# Changing an antibody Fv against a GreA/GreB domain protein

The starting design is an antibody Fv modelled against a Burkholderiales protein containing a transcription elongation factor GreA/GreB C-terminal domain.

Target: MNKQASLDRVFSELDHARLFKLSDAHVAPDGSLPPLFDLLDEGGVIPPRQIPPDVVTMHSRVLVTDEQGEQREITLCYPHEADLAAGKYSVLSPIGTALLGMRARSSTQYRTPNGKTVLLRIDAIRFQPEAWGNYLL

Starting design: VH: EVQLVQSGAEVKKPGSSVKVSCKASGGNIRYDATSWVRQAPGQGLEWMGGIFLLLGTINYAQKFQGRVTITADESTSTAYMELSSLRSEDTAVYYCARFDFDTRTYFIWGQGTLVTVSS VL: NFMLTQPHSVSESPGKTVTISCTRSSGSIEDNAVYWYQQRPGSAPTTVIYRDDKRPSGVPDRFSGSIDSSSNSASLTISGLKTEDEADYYCQSLEGLPTILVFGGGTKLTVL

Co-folded model of the target and the binder:
């Protein structure tokens, strides 16, 4: 196997395949691919049944803390499922892209539309479909 | 280890209702899924429904839709299953099972509650 | 929407190996995790295999689980059979989200 062990992110094979397809479908007007595309290309890929329960996968619900100490729960979802009032963030959003494939008890960051960098700590994964045994979600 | 303790055995008349409780000694009921499964004498395991507060979901097996109500109380870490319009064929042992996402990622089972429905 | 089919009974001698099958009627066995439960007479079920092939703490390593995509089935294998292994065994999988459980019909294991 020729995967790079030093990569920070891990994806299920199903998420990886679906999200490459999603990225290709969301090419910007200037022809650029979403930032998620490069992360998918660089990350490790493992079968859904083998993914560790501390990895943020699609439809995972995670507890995060920002640098102001404010905690909130975020669910990663596909763009059509987004509902910010319910804490559901598109994986293509800056925060969703920052979280996917990361481990619990690690930190990440994203840039807001106005250019501000936001630091996040991933405190816990409250729900992961694969840990429950739903390998299709 | 988390233990699930269910309410005691009950004898009921046809047409009445029963409410079985399932209290956990640890964990957080909000972040765990709870399922209810029954077993009639000499029969296999039959799923009745489940609740998962974190996701705001309650599901019932079609056979029991309209007769079963599943609830949970976070403050007491207790799940409840109520079955109405009881019939003799509802005589069974009723189990709760709780799925813990933080440690084991599999169900642990309560001791079972015998409900006998007879005239 | 799918069913899990188990043999009604299996038997084998002490010290031997038995395999209990669990066949999924539609969709792929690989799509959802398979769990296995042991139930002795008069007792509650206990989990012996979770997420296809994993053992809870305290379950002997002679219990193993596997998935076979070609037959669309899961299997529980018990090696070095002991008389205390005599019990009913159930497979269980998941359907949809958020959580519909599907149980197999159960298999009575007799250790002769």
């Amino acid at each position: 196997m020729n995967k790079q062990a030093s990569l920070d992110r891990v994806f299920s094979e199903l998420d990886h395949a679906r999200l490459f397809k999603l990225s290709d479908a969301h090419v910007a007007p200037d022809g650029s691919l979403p930032p998620l595309f490069d992360l998918l290309d660089e990350g490790g890929v493992i079968p859904p049944r083998q993914i560790p329960p501390d990895v943020v996968t699609m439809h995972s619900r995670v507890l995060v803390t920002d640098e102001q100490g404010e905690q909130r729960e975020i669910t990663l979802c596909y763009p059509h499922e987004a509902d910010l009032a319910a804490g559901k963030y598109s994986v293509l959003s800056p925060i969703g892209t920052a979280l996917l494939g990361m481990r619990a008890r690690s930190s990440t960051q994203y840039r807001t539309p106005n250019g501000k960098t936001v630091l996040l700590r991933i405190d816990a994964i409250r729900f992961q479909p694969e840990a429950w045994g739903n390998y299709l979600l | 280890e988390v233990q699930l303790v269910q309410s005691g055995a009950e004898v009921k008349k046809p047409g009445s209702s029963v409410k079985v409780s399932c209290k956990a000694s640890g964990g957080n009921i909000r972040y765990d899924a709870t399922s209810w499964v029954r077993q009639a004498p000499g029969q296999g395991l039959e799923w009745m429904g489940g609740i998962f507060l974190l996701l705001g979901t309650i599901n019932y097996a079609q056979k029991f839709q309209g007769r079963v109500t599943i609830t949970a109380d976070e403050s007491t870490s207790t799940a409840y299953m109520e079955l109405s319009s009881l019939r003799s064929e509802d005589t069974a042992v009723y189990y709760c099972a709780r799925f813990d996402f933080d440690t084991r990622t599999y169900f642990i089972w309560g001791q079972g509650t015998l409900v006998t429905v007879s005239s | 929407n799918f069913m899990l089919t188990q043999p009604h009974s299996v038997s084998e001698s002490p010290g031997k190996t038995v395999t209990i099958s669990c066949t999924r009627s539609s969709g792929s066995i690989e799509d959802n995790a398979v769990y296995w439960y042991q139930q002795r007479p008069g007792s509650a079920p206990t989990t012996v295999i979770y997420r296809d092939d994993k053992r809870p703490s305290g379950v002997p390593d002679r219990f193993s689980g596997s998935i076979d995509s070609s037959s669309n089935s899961a299997s529980l294998t018990i090696s070095g059979l002991k008389t205390e292994d005599e019990a009913d065994y159930y497979c269980q999988s998941l359907e949809g989200l958020p959580t519909i459980l599907v149980f197999g019909g159960g298999t009575k294991l007799t250790v002769l």

Numbering runs sequentially along each chain, not by an antibody scheme. Heavy-chain F52, L55, F99 and F101 cover a hydrophobic patch formed by target F127, A131 and W132. Light-chain D31 and A33 pair backbone to backbone with target Y135 and G133, while light-chain R51 and D52 engage target R49.

All structures here are generated by a model, and the effects on binding are predicted from them rather than measured. Each design is made from, and compared with, the best design so far.

## Light-chain N32D

Q: What does light-chain N32D do in CDR-L1?

A: It comes out far behind in the prediction. N32 only grazes target G133, N134 and Y135, and the variant cannot be placed reliably. A charge between the backbone-pairing residues may disturb the loop, but the contacts do not establish this.

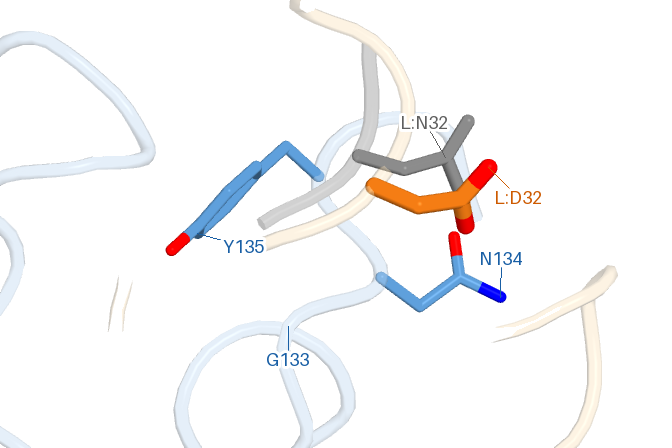
Light-chain N32D beside target G133, N134 and Y135, with the old side chain gray, the new one orange and the target blue. The close-ups each come from a single predicted structure, whose polar contacts are dashed; the description keeps to bonds found in a majority of the models.

## Heavy-chain Y31F

Q: How does heavy-chain Y31F, which removes a hydroxyl, fare?

A: The prediction puts it behind. Either ring rests against target R126, but light-chain R51 loses its hydrogen bond to the target R49 backbone. The hydroxyl may suit the polar surroundings, though its link to that loss is unclear.

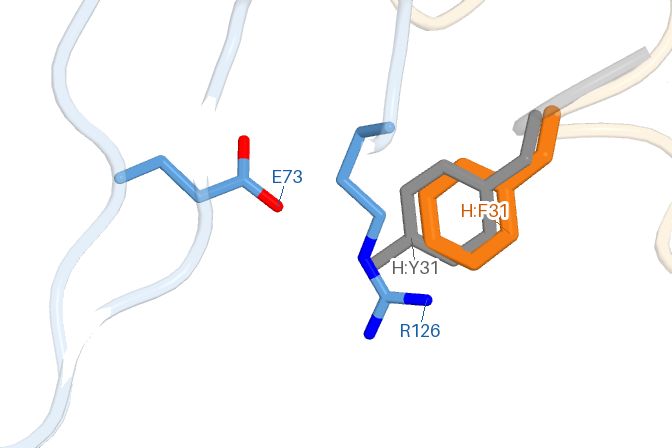
Heavy-chain Y31F with target E73 and R126.

## Heavy-chain F52V, light-chain D52E/L97M

Q: What follows from heavy-chain F52V with light-chain D52E/L97M?

A: This design falls far behind in the prediction. The small valine loses the ring's contact with target F127, and methionine loses leucine's contact with target L137. Light-chain E52 still hydrogen-bonds to target Y135 but lies against R49 without the salt bridge. Any of these losses could matter.

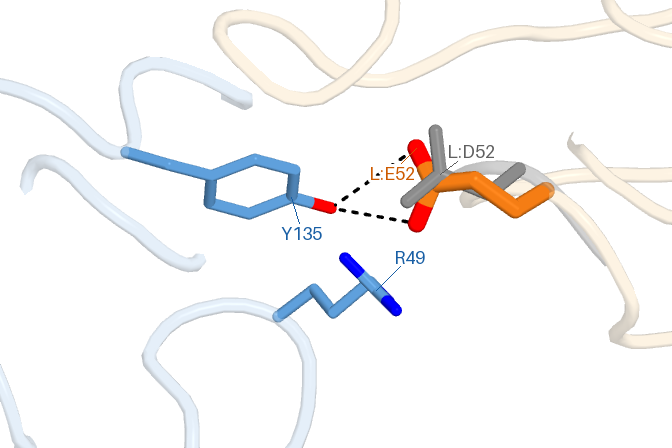
Light-chain D52E with target R49 and Y135.

## Heavy-chain L54Y/F99Y, light-chain L97Q

Q: Where do heavy-chain L54Y/F99Y and light-chain L97Q leave the design?

A: It comes out behind in the prediction. Heavy-chain Y54 adds a hydrogen bond to target E73, and Y99 adds one to the target A131 backbone. However, light-chain Q97 lets go of target L137, and light-chain R51 loses its bond to target R49. New hydrogen bonds need not improve an interface overall.

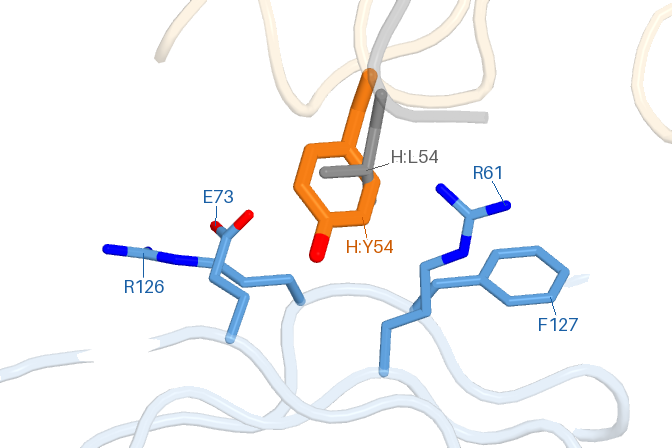
Heavy-chain L54Y among target R61, E73, R126 and F127.

## Heavy-chain D32H

Q: What is the effect of heavy-chain D32H in CDR-H1?

A: It comes out ahead in the prediction and is carried forward. Neither side chain keeps contact with the target, so the effect is probably indirect. Heavy-chain D102 gains a salt bridge to target R126 and light-chain L101 meets target W132, while heavy-chain F101 leaves target A131. Removing an acid may help CDR-H3 settle differently.

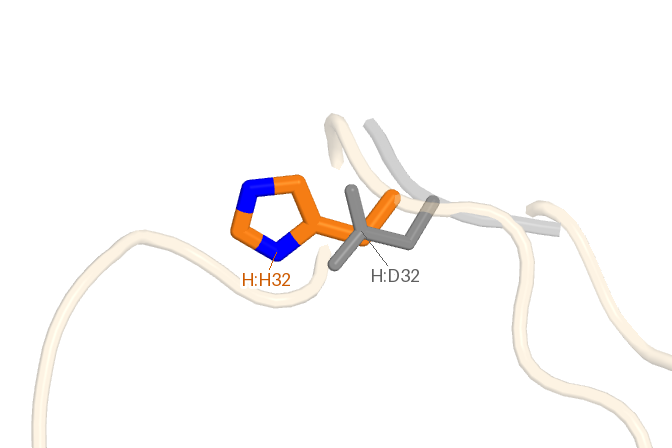
Heavy-chain D32H, with no target residue near enough to draw.

## Light-chain A33M

Q: With heavy-chain H32 in place, how does light-chain A33M compare?

A: It lands far behind in the prediction. Alanine sits against target G133 and Y135 while its backbone bonds to G133. The methionine variant yields no dependable complex, suggesting that this close approach leaves little room for a long side chain.

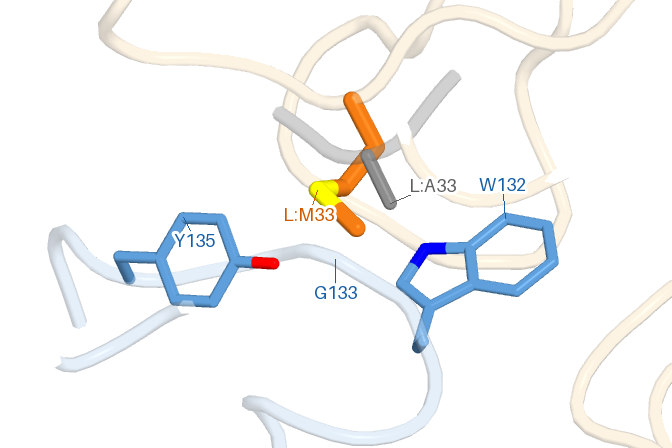
Light-chain A33M beside target W132, G133 and Y135.

## Heavy-chain L54I/G56D/F101I

Q: What happens with heavy-chain L54I/G56D/F101I?

A: In the prediction, it finishes behind. Heavy-chain I54 still touches target R61 and R126 but loses the backbone hydrogen bond to R61, perhaps because isoleucine branches near the backbone. Heavy-chain I101 keeps target W132 and trades F127 for A131. Position 56 has no lasting contact either way.

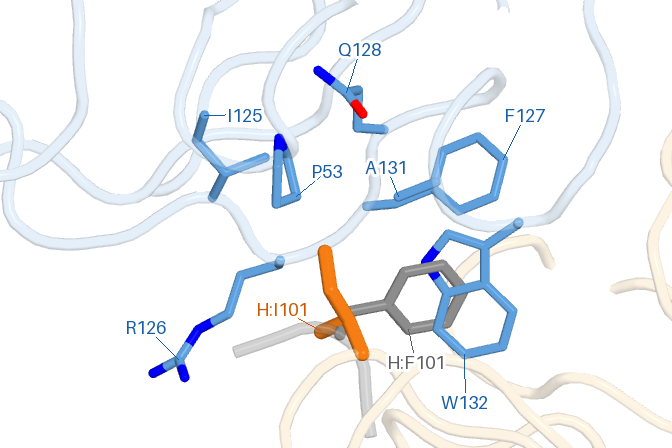
Heavy-chain F101I with target residues including F127, A131 and W132.

## Heavy-chain L54I, light-chain A33Q/L94N

Q: How does heavy-chain L54I fare alongside light-chain A33Q/L94N?

A: The combination comes out far behind in the prediction. No reliable placement emerges, so the fate of the old contacts with target R61, W132 and G133 is unknown. Glutamine may crowd light-chain position 33, as suspected for methionine, but this design does not isolate it.

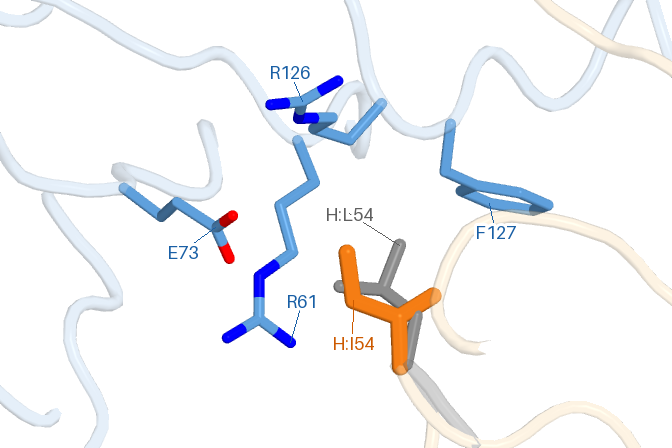
Heavy-chain L54I, overlaid on the earlier design's pose, near target R61, E73, R126 and F127.

## Heavy-chain F101R, light-chain Y35F/T99R

Q: What comes of heavy-chain F101R with light-chain Y35F/T99R?

A: The prediction places it behind. Heavy-chain R101 gives up the ring's packing against target F127 and W132, and neighbouring heavy-chain D102 loses its salt bridge. A positive charge may be unwelcome near target R126. Light-chain R99 gains a bond to the target W132 backbone, while light-chain F35 loses only glancing contacts.

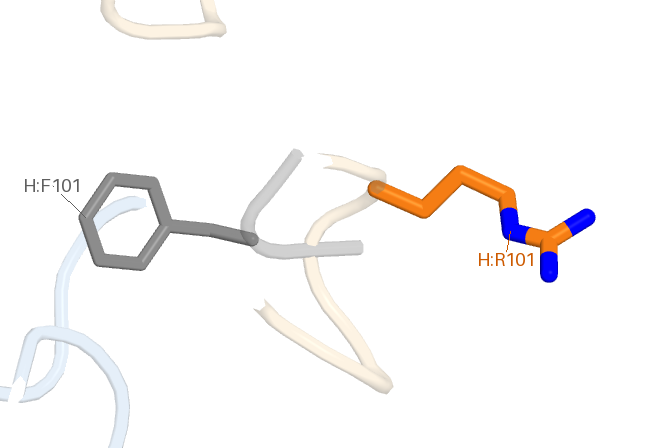
Heavy-chain F101R, with the old binder overlaid on the new pose and no target residue close enough to draw.

## Heavy-chain F99H/F101L, light-chain N32D

Q: How do heavy-chain F99H/F101L and light-chain N32D perform together?

A: They end up far behind in the prediction. Both new heavy-chain residues still touch target W132, but histidine loses target A131 and leucine loses target F127. Light-chain R51 also loses bonds to target P48 and I51. N32D, already costly alone, may contribute, although its faint contacts are unchanged.

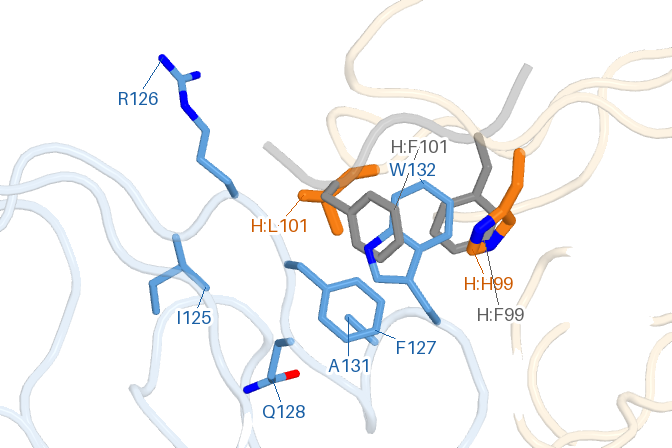
Heavy-chain F99H/F101L with target residues including F127, A131 and W132.

## Heavy-chain Y31K, light-chain L94P/T99R

Q: What does heavy-chain Y31K do together with light-chain L94P/T99R?

A: The design drops far behind in the prediction. Lysine puts a positive charge beside target R126, and proline leaves target W132 and only brushes G133. Light-chain R99 again bonds to the target W132 backbone. Repulsion and lost packing plausibly outweigh that gain.

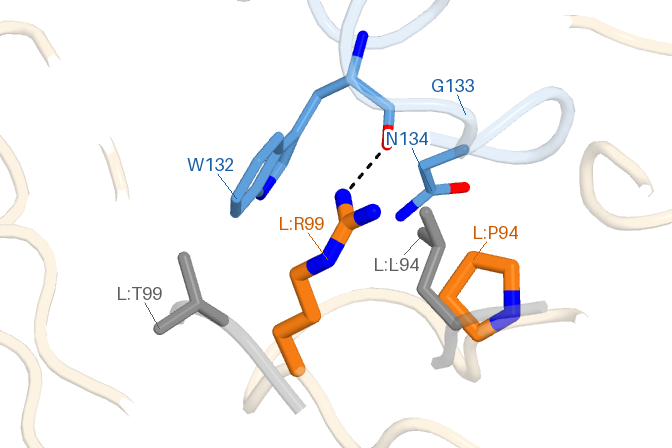
Light-chain L94P/T99R beside target W132, G133 and N134.

## Heavy-chain D102M

Q: What is the result of heavy-chain D102M in CDR-H3?

A: It comes out far behind in the prediction. Methionine lies against target R126 but cannot replace aspartate's salt bridge, and light-chain R51 loses bonds to target P48 and R49. This single change suggests that the position needs charge pairing more than nonpolar contact.

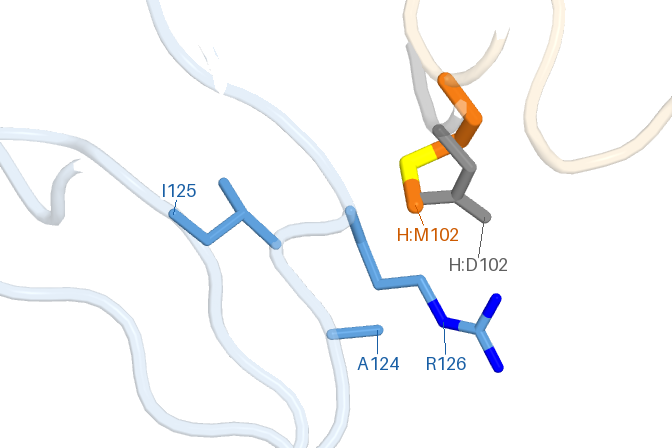
Heavy-chain D102M with target A124, I125 and R126.

## Heavy-chain F101N/T105I, light-chain E30D

Q: Where do heavy-chain F101N/T105I and light-chain E30D take the design?

A: It moves ahead in the prediction, and all three changes are kept. Isoleucine packs against target P53 and A131, which threonine only skimmed. The shorter light-chain D30 forms a salt bridge with target R49 in place of a backbone hydrogen bond. Heavy-chain N101 leaves target F127 and W132 for R126, while heavy-chain F52 picks up W132. The credit cannot be divided among the changes.

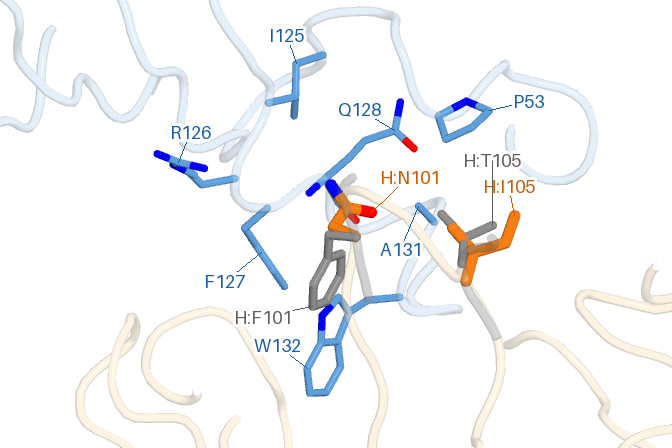
Heavy-chain F101N/T105I with target residues including P53, R126, A131 and W132.

## Heavy-chain Y31Q/F99S, light-chain R51M

Q: How does heavy-chain Y31Q/F99S with light-chain R51M compare?

A: The prediction leaves it far behind. There is no trustworthy complex, so only the old contacts offer clues. The tyrosine engaged target E73 and R126, and the phenylalanine covered target A131 and W132. The arginine hydrogen-bonded to the target backbone at P48, R49 and I51, a role methionine cannot fill.

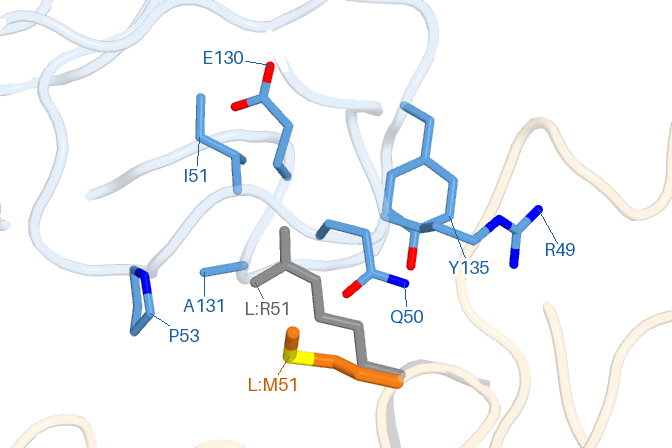
Light-chain R51M, overlaid on the earlier design's pose, with target residues including R49, I51 and E130.

## Heavy-chain T103P/R104P, light-chain L94N

Q: What follows from heavy-chain T103P/R104P with light-chain L94N?

A: This comes out ahead in the prediction and becomes the best design so far. Heavy-chain P103 reaches target P53, and heavy-chain I105 shifts from there to target W132. Light-chain N94 exchanges packing against target G133 for a hydrogen bond to the W132 backbone. Heavy-chain position 104 stays off the target. The prolines may stiffen CDR-H3, but no change is tested alone.

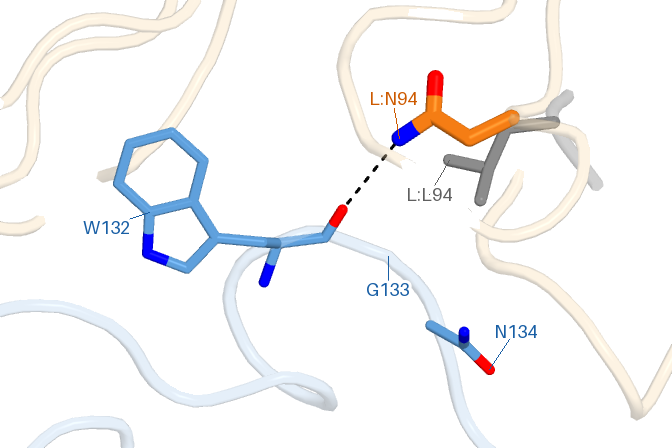
Light-chain L94N beside target W132, G133 and N134.

## Heavy-chain L54I/N101F/P103S

Q: What is the effect of heavy-chain L54I/N101F/P103S?

A: It falls far behind in the prediction. Phenylalanine spreads across target I125, R126, Q128, A131 and W132, whereas asparagine by now touches just W132. Yet serine loses target P53, and isoleucine again loses the backbone bond to target R61. The broader packing apparently does not compensate.

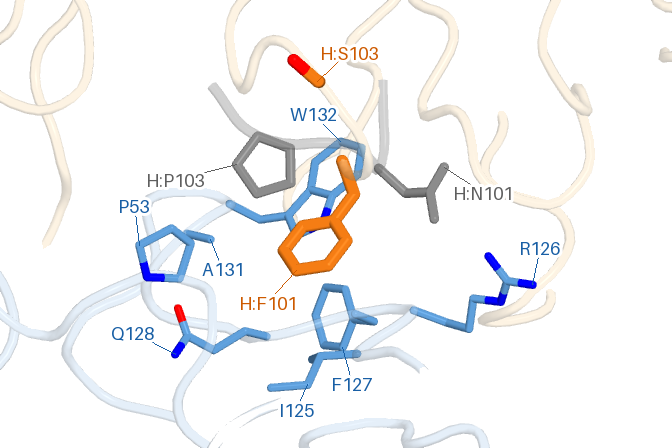
Heavy-chain N101F/P103S with target residues including P53, R126 and W132.

## Heavy-chain F99N, light-chain N32P/R51K

Q: How does heavy-chain F99N fare with light-chain N32P/R51K?

A: The design comes out behind in the prediction. Lysine keeps the charge but bonds to the target backbone at E130 instead of P48, R49 and I51, perhaps because it lacks arginine's broad spread of donors. Beside the new proline, light-chain D31 loses its backbone pairing with target Y135, though it bonds there another way. Heavy-chain N99 still touches target W132.

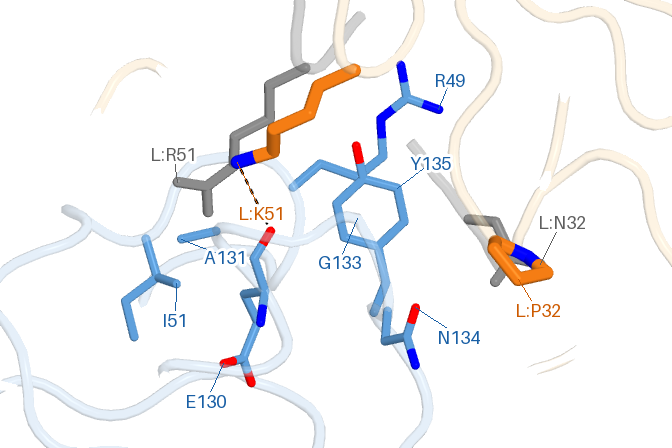
Light-chain N32P/R51K with target residues including R49, I51, E130 and Y135.

## The final design

The overall best carries heavy-chain D32H/F101N/T103P/R104P/T105I and light-chain E30D/L94N. It comes out far ahead of the start in the prediction, with a confidently modelled interface.

Final design: VH: EVQLVQSGAEVKKPGSSVKVSCKASGGNIRYHATSWVRQAPGQGLEWMGGIFLLLGTINYAQKFQGRVTITADESTSTAYMELSSLRSEDTAVYYCARFDNDPPIYFIWGQGTLVTVSS VL: NFMLTQPHSVSESPGKTVTISCTRSSGSIDDNAVYWYQQRPGSAPTTVIYRDDKRPSGVPDRFSGSIDSSSNSASLTISGLKTEDEADYYCQSNEGLPTILVFGGGTKLTVL

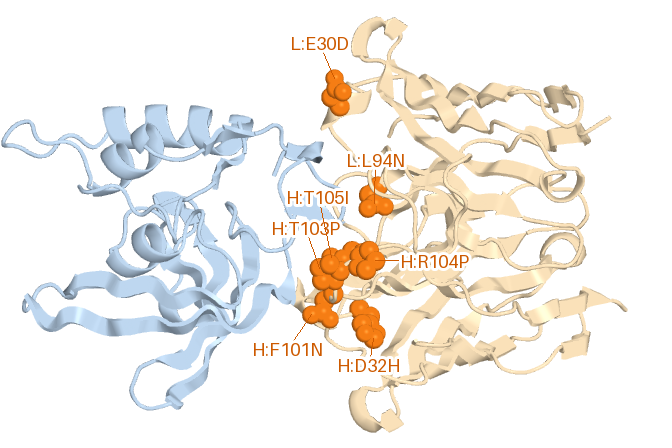
The whole final complex, with the target pale blue, the binder pale orange and side chains that differ from the start as orange spheres.

## What this target wants

The predictions favor hydrophobic cover over target F127, W132 and P53, supplied by heavy-chain F52, L55, F99, P103 and I105 and light-chain P98. Asparagine fits beside this patch at heavy-chain 101 and light-chain 94, at least in the combinations kept.

They also favor acids facing the target's arginines: heavy-chain D102 at R126, and light-chain D30 and D52 at R49. Heavy-chain Y31 offers a ring to target R126 and a hydrogen bond to E73. Backbone bonding appears best served by leucine at heavy-chain 54, arginine at light-chain 51, and a small alanine at light-chain 33.

Single changes argue against bulk at light-chain 33, aspartate at position 32 of either chain, and removing the heavy-chain Y31 hydroxyl or D102 charge. Combined changes argue, less directly, against positive charge near target R126, isoleucine at heavy-chain 54, and smaller side chains at heavy-chain 52 and 99.